This page concerns a MarR family transcriptional regulator from Streptomycetaceae; the sequence used may be only one domain of it. MarR family proteins are bacterial regulators that typically bind DNA.

Target sequence: MSSVTETALTARWVAVTRACAQINQAAERVLSERHGLCASAFEIMDVMARADGWIRAGELSSRASRSQPQVSRLLAQMVGAGYAERKPCSSDRRGFDVRLTPSGRELFSRSVDTMEAVLQEVAESSPEVRDVMGLTVTRE

The site lies mostly on helices. One stretch runs from Ala26 to Arg34, another from Arg110 to Glu124, and a loop around Thr138 to Glu140 borders them. Its surface is mixed: small greasy residues (Ala26, Val30, Ala117, Val118) sit among basic ones (Arg29, Arg34, Arg110) and acidic ones (Glu33, Asp113, Glu121, Glu124).

The binder is a nanobody, a single antibody domain that contacts its target mainly through three loops, CDR1 to CDR3. Its residues are numbered straight along the chain, not by an antibody scheme.

Starting nanobody: EVQLVESGGGVVQPGGSLRLSCVASRIDVSKSMMAWYRQTPGNQRDWLATITSRGKLMYADSVKGRFTVSRDNAKNTVYLQMNSLRPEDTALYYCRDEIFNYWGQGTLVTVSS

Backbone model:
């Protein structure tokens, strides 16, 4: 393939980056204002919710692609707020298993509803977002 | 410039009703995610209700069943119908475009006997 293909990839990467920035600006603002969540907290809750039970804190950091100190800080905040709980791992004295509490699951569920609404609105208002995501948006 | 202008605030007795209006300029409310917020002194603005471009309605638990958000596309206006008002509903009420982050100046609602 020619050098045109490499130029097209750079242009596509720029378009993807701009589309992500548009989504993230709206999502972060609305999540924070409605639910008191940053995007990183939402991602961590998503990983815990999908685990359907207890998950190792180290695995959580890896799956969320976030630093271990950042995940530890966010988990501590969630535990203090009653949205997550942790227990010592029996096989690793310094490790913890974590999960969402029932109130944490309710918060996450409302946050998903919010995120879906935001994503739909951004996609409908931004041809660049639609193009990058491969979406066709039909409005009546 | 985008402008959002709220009106309809005033003084009302507990149990009363009030309808707030938000007239928009240079944005089309029928294609927007429009919301109502309120603020009491010393606190952050609290989300109350949203109407999406597709007409989906979303409400905070504190007002569900008492408040109704709607719009009139011909007038480019969003409404908040407030029923069964309580003293704790006393606040400055704001209209907002949630995606592009435009705010109105607010309209004051006072619920007192």
């Amino acid at each position: 393939m020619s050098s045109v293909t490499e130029t097209a990839l750079t242009a596509r990467w720029v378009a993807v980056t701009r589309a992500c920035a548009q989504i993230n600006q709206a999502a972060e603002r609305v999540l924070s204002e409605r639910h008191g969540l940053c995007a990183s907290a939402f991602e961590i809750m998503d990983v815990m919710a999908r685990a359907d039970g207890w998950i190792r804190a180290g695995e959580l950091s890896s799956r969320a692609s976030r630093s271990q100190p950042q995940v530890s800080r966010l988990l501590a905040q969630m535990v203090g707020a009653g949205y997550a709980e942790r227990k010592p791992c029996s096989s690793d004295r310094r490790g913890f298993d974590v999960r969402l509490t029932p109130s944490g699951r309710e918060l996450f569920s409302r946050s998903v509803d919010t995120m879906e609404a935001v994503l739909q609105e951004v996609a409908e208002s931004s041809p660049e977002v639609r193009d990058v995501m491969g979406l066709t948006v039909t409005r009546e | 410039e985008v402008q959002l202008v709220e009106s309809g605030g005033g003084v009302v007795q507990p149990g009363g009703s009030l309808r707030l209006s938000c007239v928009a300029s240079r944005i089309d409310v029928s294609k927007s995610m429009m919301a109502w917020y309120r603020q009491t002194p010393g606190n952050q603005r609290d989300w109350l209700a949203t109407i999406t471009s597709r007409g989906k309605l979303m409400y905070a638990d504190s007002v569900k069943g008492r408040f109704t958000v709607s719009r009139d596309n011909a007038k480019n206006t969003v409404y908040l119908q407030m029923n069964s008002l309580r003293p704790e509903d006393t606040a400055l009420y704001y209209c907002r475009d949630e995606i592009f982050n435009y705010w109105g100046q607010g309209t004051l609602v006072t619920v007192s006997s």

Every structure here was modelled, and every effect on binding was predicted from those models; nothing was measured. Each design was compared with the reference, the best design up to that point, which at first was the starting nanobody.

The first design carried S32M + E98Q. In the reference, Ser32 in CDR1 only grazed the target's Glu121. Glu98 in CDR3 did more: its side chain formed a salt bridge with the target's Arg34, and its backbone hydrogen-bonded to Arg29. Predicted affinity was lower, and the reference stayed. The model could not place the variant reliably, so there were no new contacts to compare. Glutamine is polar but uncharged, so losing the charge opposite Arg34 may have contributed, although the two mutations were not separated.

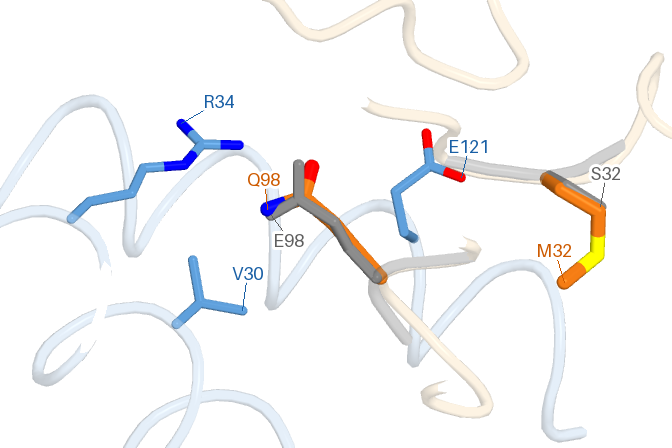
S32M + E98Q laid onto the earlier design's pose, near target residues Val30, Arg34 and Glu121, with the old side chains gray, the new ones orange and the target's residues blue. Each close-up shows one of several predicted models, with close polar atoms joined by dashes; the discussion ignores those that don't recur across predictions.

The next design combined M33V + I99M. Met33 in CDR1 lay against Val118 and Glu121 of the target. Ile99 in CDR3 reached Val118, Glu121 and Val122, and its backbone hydrogen-bonded to Arg29. Predicted affinity was again lower, so the reference was kept. No trustworthy interface came out of the modelling. Both replacements were still hydrophobic, which suggests that side-chain shape mattered here as well as greasiness, but the pair cannot be untangled.

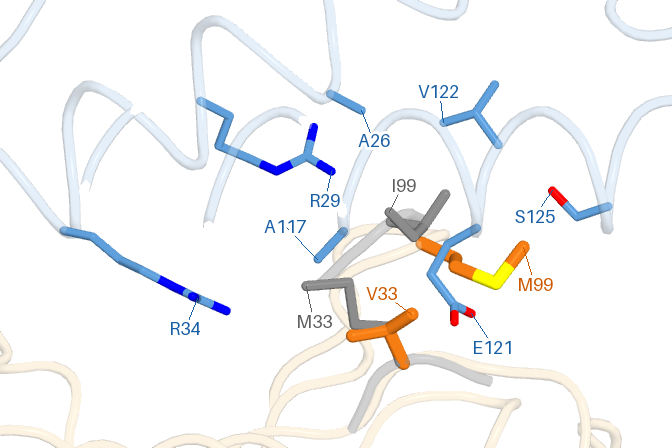
I99M + M33V laid onto the earlier design's pose, with target residues including Ala26, Arg29, Ala117, Glu121 and Val122.

M58A + I99W changed two loops at once. Met58 in CDR2 made light contact with the target's Arg34, Asp113, Thr114 and Ala117, while Ile99 held the contacts just described. The result was a lower predicted affinity and an unchanged reference. The variant's binding pose was too uncertain to interpret. Alanine shortens one side chain and tryptophan greatly enlarges the other, so either change of size could have disturbed the fit.

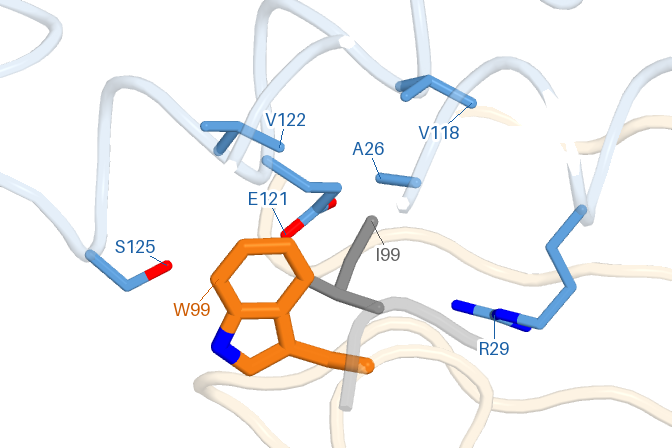
I99W, with target residues Ala26, Arg29, Val118, Glu121, Val122 and Ser125.

I99T tested position 99 by itself. Threonine is close to isoleucine in size and is also branched, but it carries a hydroxyl group, and it was set against the same Val118, Glu121 and Val122. Predicted affinity was lower, and the reference did not change. No dependable contacts were available for Thr99. The likely reason is that threonine offers less hydrophobic surface to the valines.

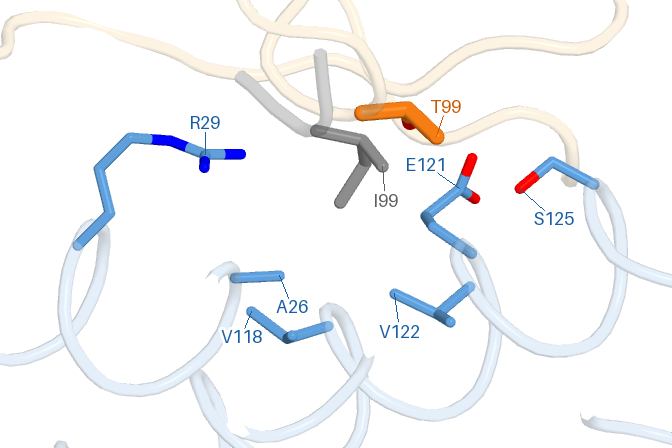
I99T, with target residues Ala26, Arg29, Val118, Glu121, Val122 and Ser125.

S53L + E98R paired a CDR2 mutation with one in CDR3. Ser53 hydrogen-bonded to the target's Glu121 through its backbone, and to Glu121 and Glu124 through its side chain. Glu98 had its salt bridge with Arg34 and its backbone bond to Arg29. This design too had lower predicted affinity and was not carried forward. Its placement was left unresolved. Arginine at 98 would put a positive charge near two target arginines, so repulsion is a reasonable suspicion, but leucine at 53 also gave up a hydrogen-bonding side chain.

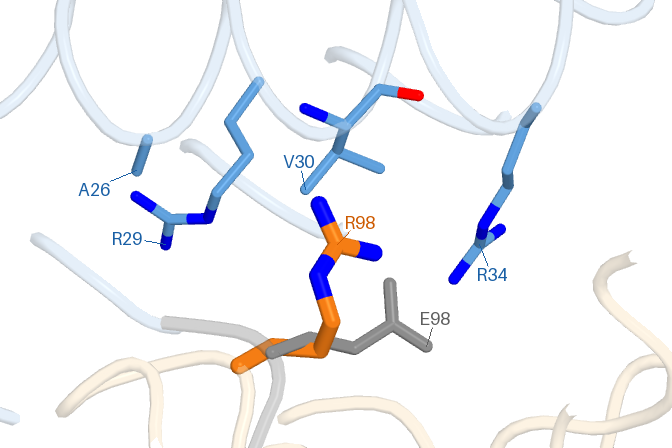
E98R laid onto the earlier design's pose, with target residues Ala26, Arg29, Val30 and Arg34.

I99F put an aromatic ring where Ile99 had lain against Val118, Glu121 and Val122. Predicted affinity was lower, and the reference stood. The model settled on no clear pose. Phenylalanine is hydrophobic but larger and flat, so it may not have suited the space that isoleucine filled.

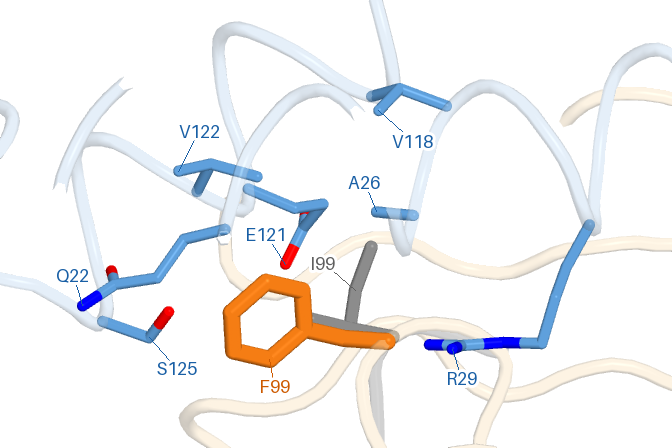
I99F, with target residues including Gln22, Ala26, Arg29, Val118 and Glu121.

K31P was a CDR1 mutation. Lys31 sat at the edge of the interface, with only a slight contact to the target's Glu121. Even so, predicted affinity was lower, and the reference was retained. The contacts do not explain this, since the old residue did little and the new pose was unclear. Proline stiffens the backbone, so it may have altered the shape of the loop.

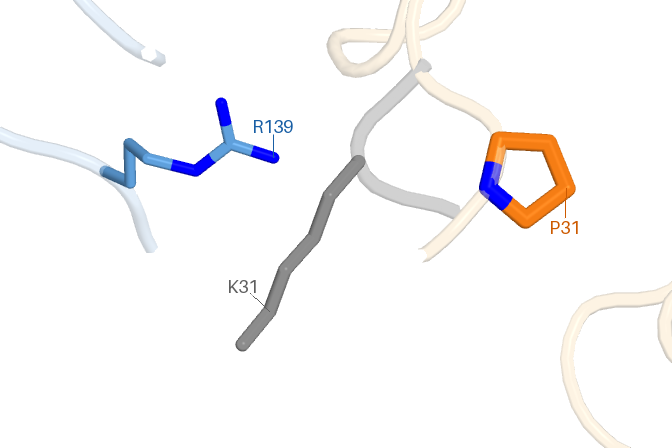
K31P laid onto the earlier design's pose, with target residue Arg139.

T52E placed an acid in CDR2, where Thr52 had made a marginal contact with Glu121. Predicted affinity was lower, and the reference remained in place. The variant yielded no interface worth reading in detail. A second negative charge close to Glu121 would be expected to repel it.

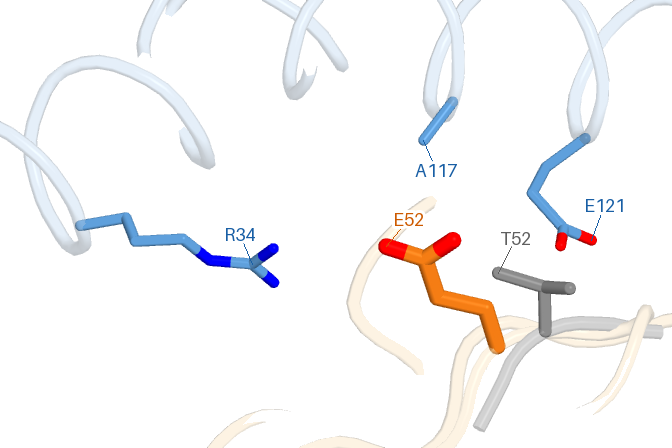
T52E, with target residues Arg34, Ala117 and Glu121.

R54L + F100K swapped a charged residue for a greasy one in CDR2 and did the reverse in CDR3. Arg54 lay along the target's Gln120 and Glu124 and formed a salt bridge with Glu124. Phe100 rested against Ser125. Predicted affinity was much higher, and this design became the reference. Leu54 now lay against Gln120 and Arg139, while Lys100 had only a faint contact with Arg29. Leucine may have gained by resting on the carbon chains of those long residues, but a salt bridge was lost, and the contacts do not account for so large an effect. Nor can the gain be assigned to either mutation, because they were not tried apart.

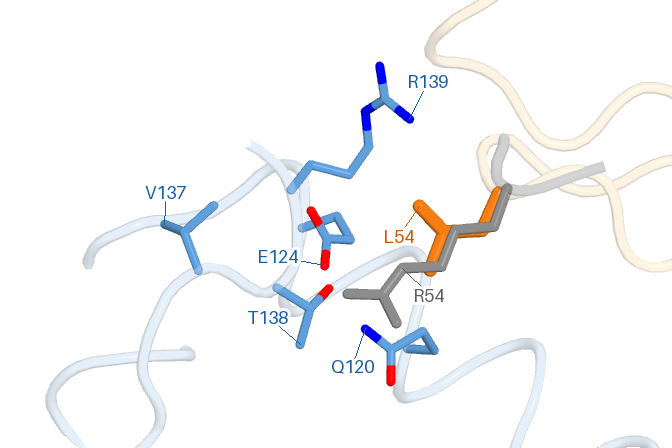
R54L, with target residues Gln120, Glu124, Val137, Thr138 and Arg139.

M33K was made on this new reference, in which Met33 touched Ala117, Val118 and Glu121 and its backbone hydrogen-bonded to Glu121. Lysine is also long and unbranched, and its charge is opposite to that of Glu121. Predicted affinity was nonetheless much lower, and the reference was unchanged. No reliable pose showed whether Lys33 met the glutamate. A plausible reason is the cost of putting a charged group beside Ala117 and Val118.

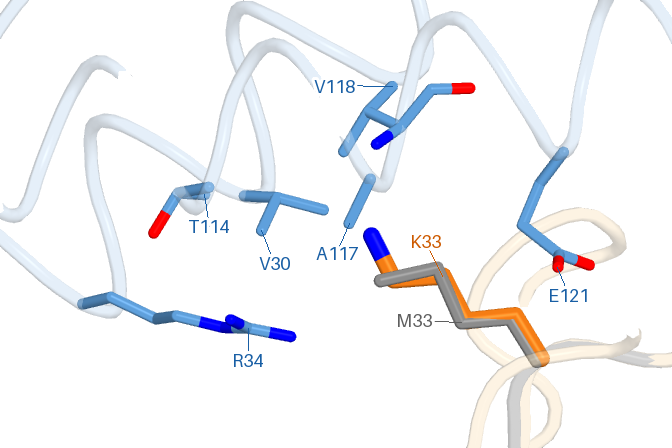
M33K laid onto the earlier design's pose, with target residues including Val30, Arg34, Ala117, Val118 and Glu121.

K56R + M58I altered two neighbours in CDR2. Lys56 just reached the target's Asp113, and Met58 lay against Arg34, Asp113 and Ala117. Predicted affinity was much lower, so the design was dropped. The modelled complex was too uncertain to give contacts. Arginine keeps the positive charge of lysine, so the stiffer, branched isoleucine is perhaps the likelier problem, though no variant isolated it.

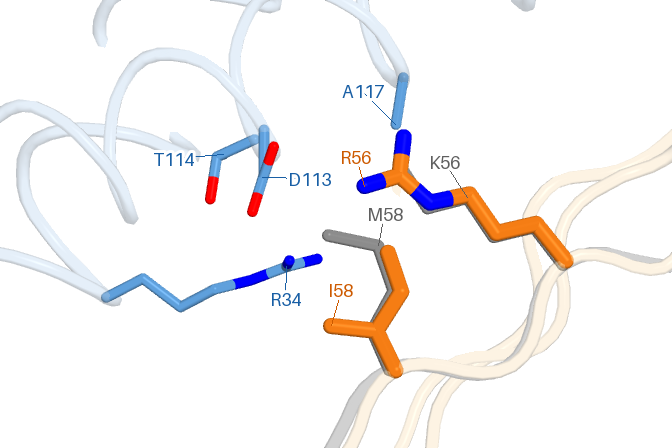
K56R + M58I, with target residues Arg34, Asp113, Thr114 and Ala117.

T52L + S53N came next along the same loop. Thr52 made slight contact with Ala117 and Glu121, and Ser53 hydrogen-bonded to Glu121 through both backbone and side chain. Predicted affinity was much lower, and the reference held. Once more the binding mode could not be pinned down. Asparagine can still form hydrogen bonds but is bulkier than serine, and leucine is bulkier than threonine, so crowding is possible; which mutation mattered more is unknown.

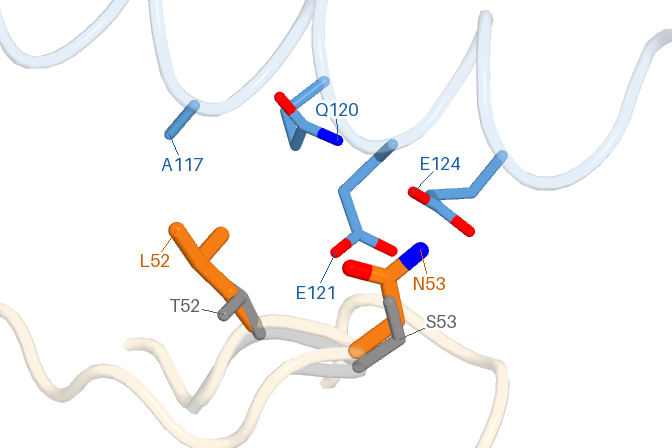
T52L + S53N laid onto the earlier design's pose, with target residues Ala117, Gln120, Glu121 and Glu124.

R96L removed a charge from CDR3. Arg96 formed a salt bridge with the target's Glu33 but also sat close to Arg29, which carries the same charge. Predicted affinity was higher, and the design became the reference. Leu96 itself had no lasting contact with the target. Around it, the binder's Tyr37 lay against Glu33 in place of its former hydrogen bond, Leu54 also touched Glu124, and Glu98 also touched Val30, while Met33 lost Val118. Relief from the repulsion with Arg29 probably outweighed the lost salt bridge.

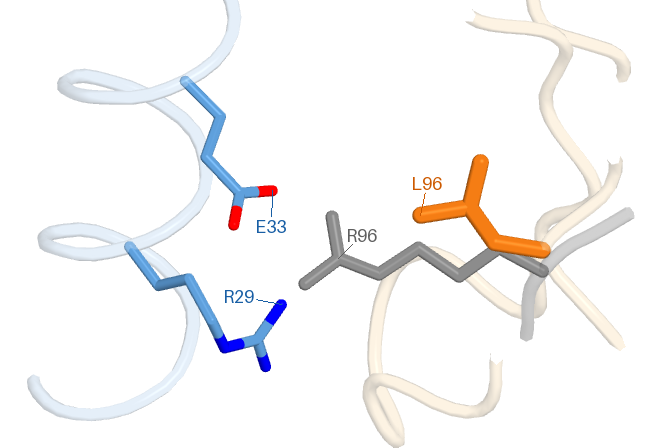
R96L, with target residues Arg29 and Glu33.

M33I returned to CDR1, where Met33 now lay against Ala117 and Glu121. Predicted affinity was much lower, and the reference stayed as it was. The new side chain could not be placed with confidence. Isoleucine is as greasy as methionine but shorter and branched, so it may have filled the space less well.

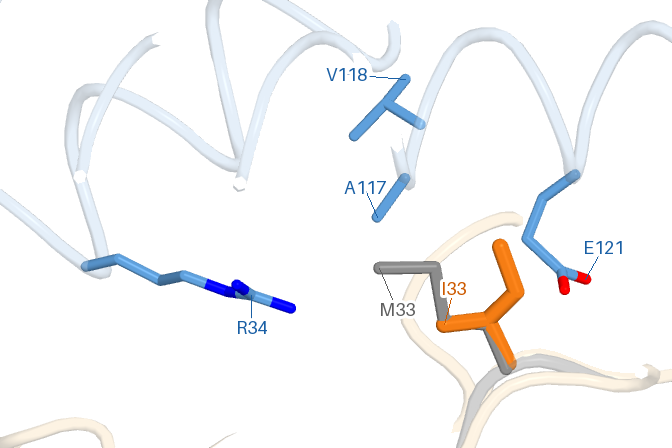
M33I laid onto the earlier design's pose, with target residues Arg34, Ala117, Val118 and Glu121.

T50D put an acid in CDR2 where Thr50 had hydrogen-bonded to the target's Arg34. Predicted affinity was much lower, and the reference was kept. This pose could be read: Asp50 did form a salt bridge with Arg34. Elsewhere, however, Leu54 lost Glu124 and Met58 lost Arg34, while Glu98 paired with Arg29 but came close to the like-charged Glu33. The new salt bridge apparently did not repay these shifts, although the contacts alone do not explain the size of the drop.

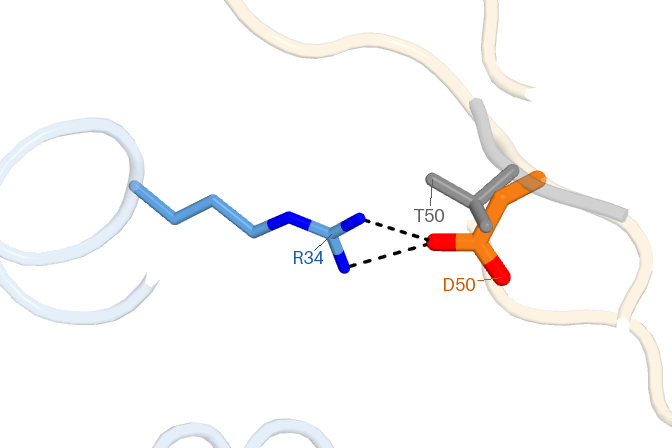
T50D, with target residue Arg34.

M33L kept a hydrophobic side chain at position 33, where Met33 touched Ala117 and Glu121. Predicted affinity was much lower, and the reference was not replaced. Leu33 still touched Glu121 but no longer Ala117, and contacts also vanished between Leu54 and Glu124 and between Ile99 and Ala26. The shorter, branched leucine probably could not cover the same surface as methionine.

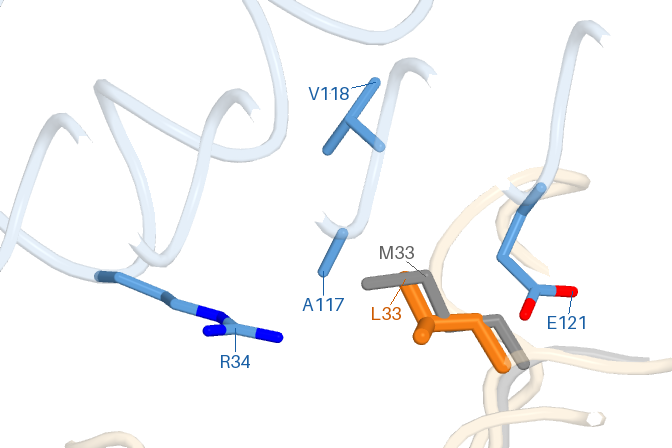
M33L, with target residues Arg34, Ala117, Val118 and Glu121.

The best design overall was therefore the reference set by R96L, which carries R54L + F100K + R96L relative to the starting nanobody. Its predicted affinity was much higher than the starting design's, and its interface was modelled with confidence.

Final nanobody: EVQLVESGGGVVQPGGSLRLSCVASRIDVSKSMMAWYRQTPGNQRDWLATITSLGKLMYADSVKGRFTVSRDNAKNTVYLQMNSLRPEDTALYYCLDEIKNYWGQGTLVTVSS

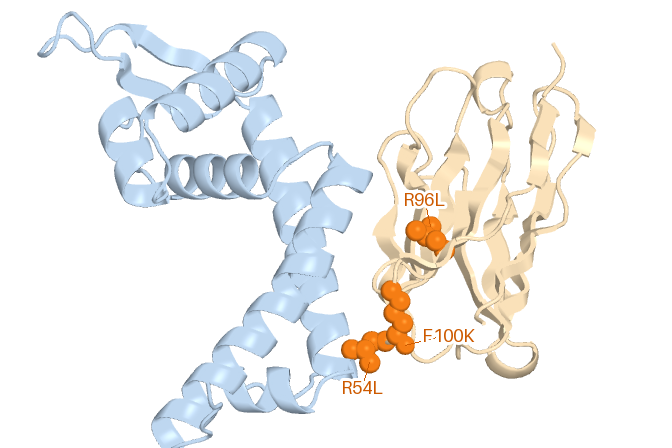
The whole final complex, with the target in pale blue, the binder in pale orange and the side chains that differ from the start as orange spheres.

Taken together, the predictions favored a binder that set snug, medium-sized hydrophobic side chains against the target's small greasy patches and kept its charges few and well placed. Position 33 wanted methionine, which lay against Ala117 and Glu121: lysine, isoleucine and leucine each lowered predicted affinity, as did valine when paired with I99M. Position 99 wanted isoleucine, against Ala26, Val118 and Glu121. Threonine and phenylalanine were each worse there, and methionine and tryptophan were worse in pairs.

Position 98 appeared to want an acid facing Arg34 and Arg29, since glutamine and arginine both did worse, though always alongside another mutation. Threonine at 50 was favored over aspartate, even though aspartate gained a salt bridge. At 53, a small serine bonded to Glu121 seemed best, and at 58 methionine did, but the evidence for both came only from paired mutations. At 52, glutamate was unfavorable beside Glu121. Proline at 31 was also unfavorable.

Leucine at 54, against Gln120, Glu124 and Arg139, belonged to the most improved design, but its share cannot be separated from that of Lys100. At 96, an uncharged leucine was favored over an arginine crowding Arg29. Tyr37, Trp47, Asp61 and Asn101 also touched the target in the final model but were never varied, so their importance remains open. The predictions advise against adding negative charge near Glu121 or positive charge near Arg29, and against assuming that a new salt bridge will pay for contacts lost around it.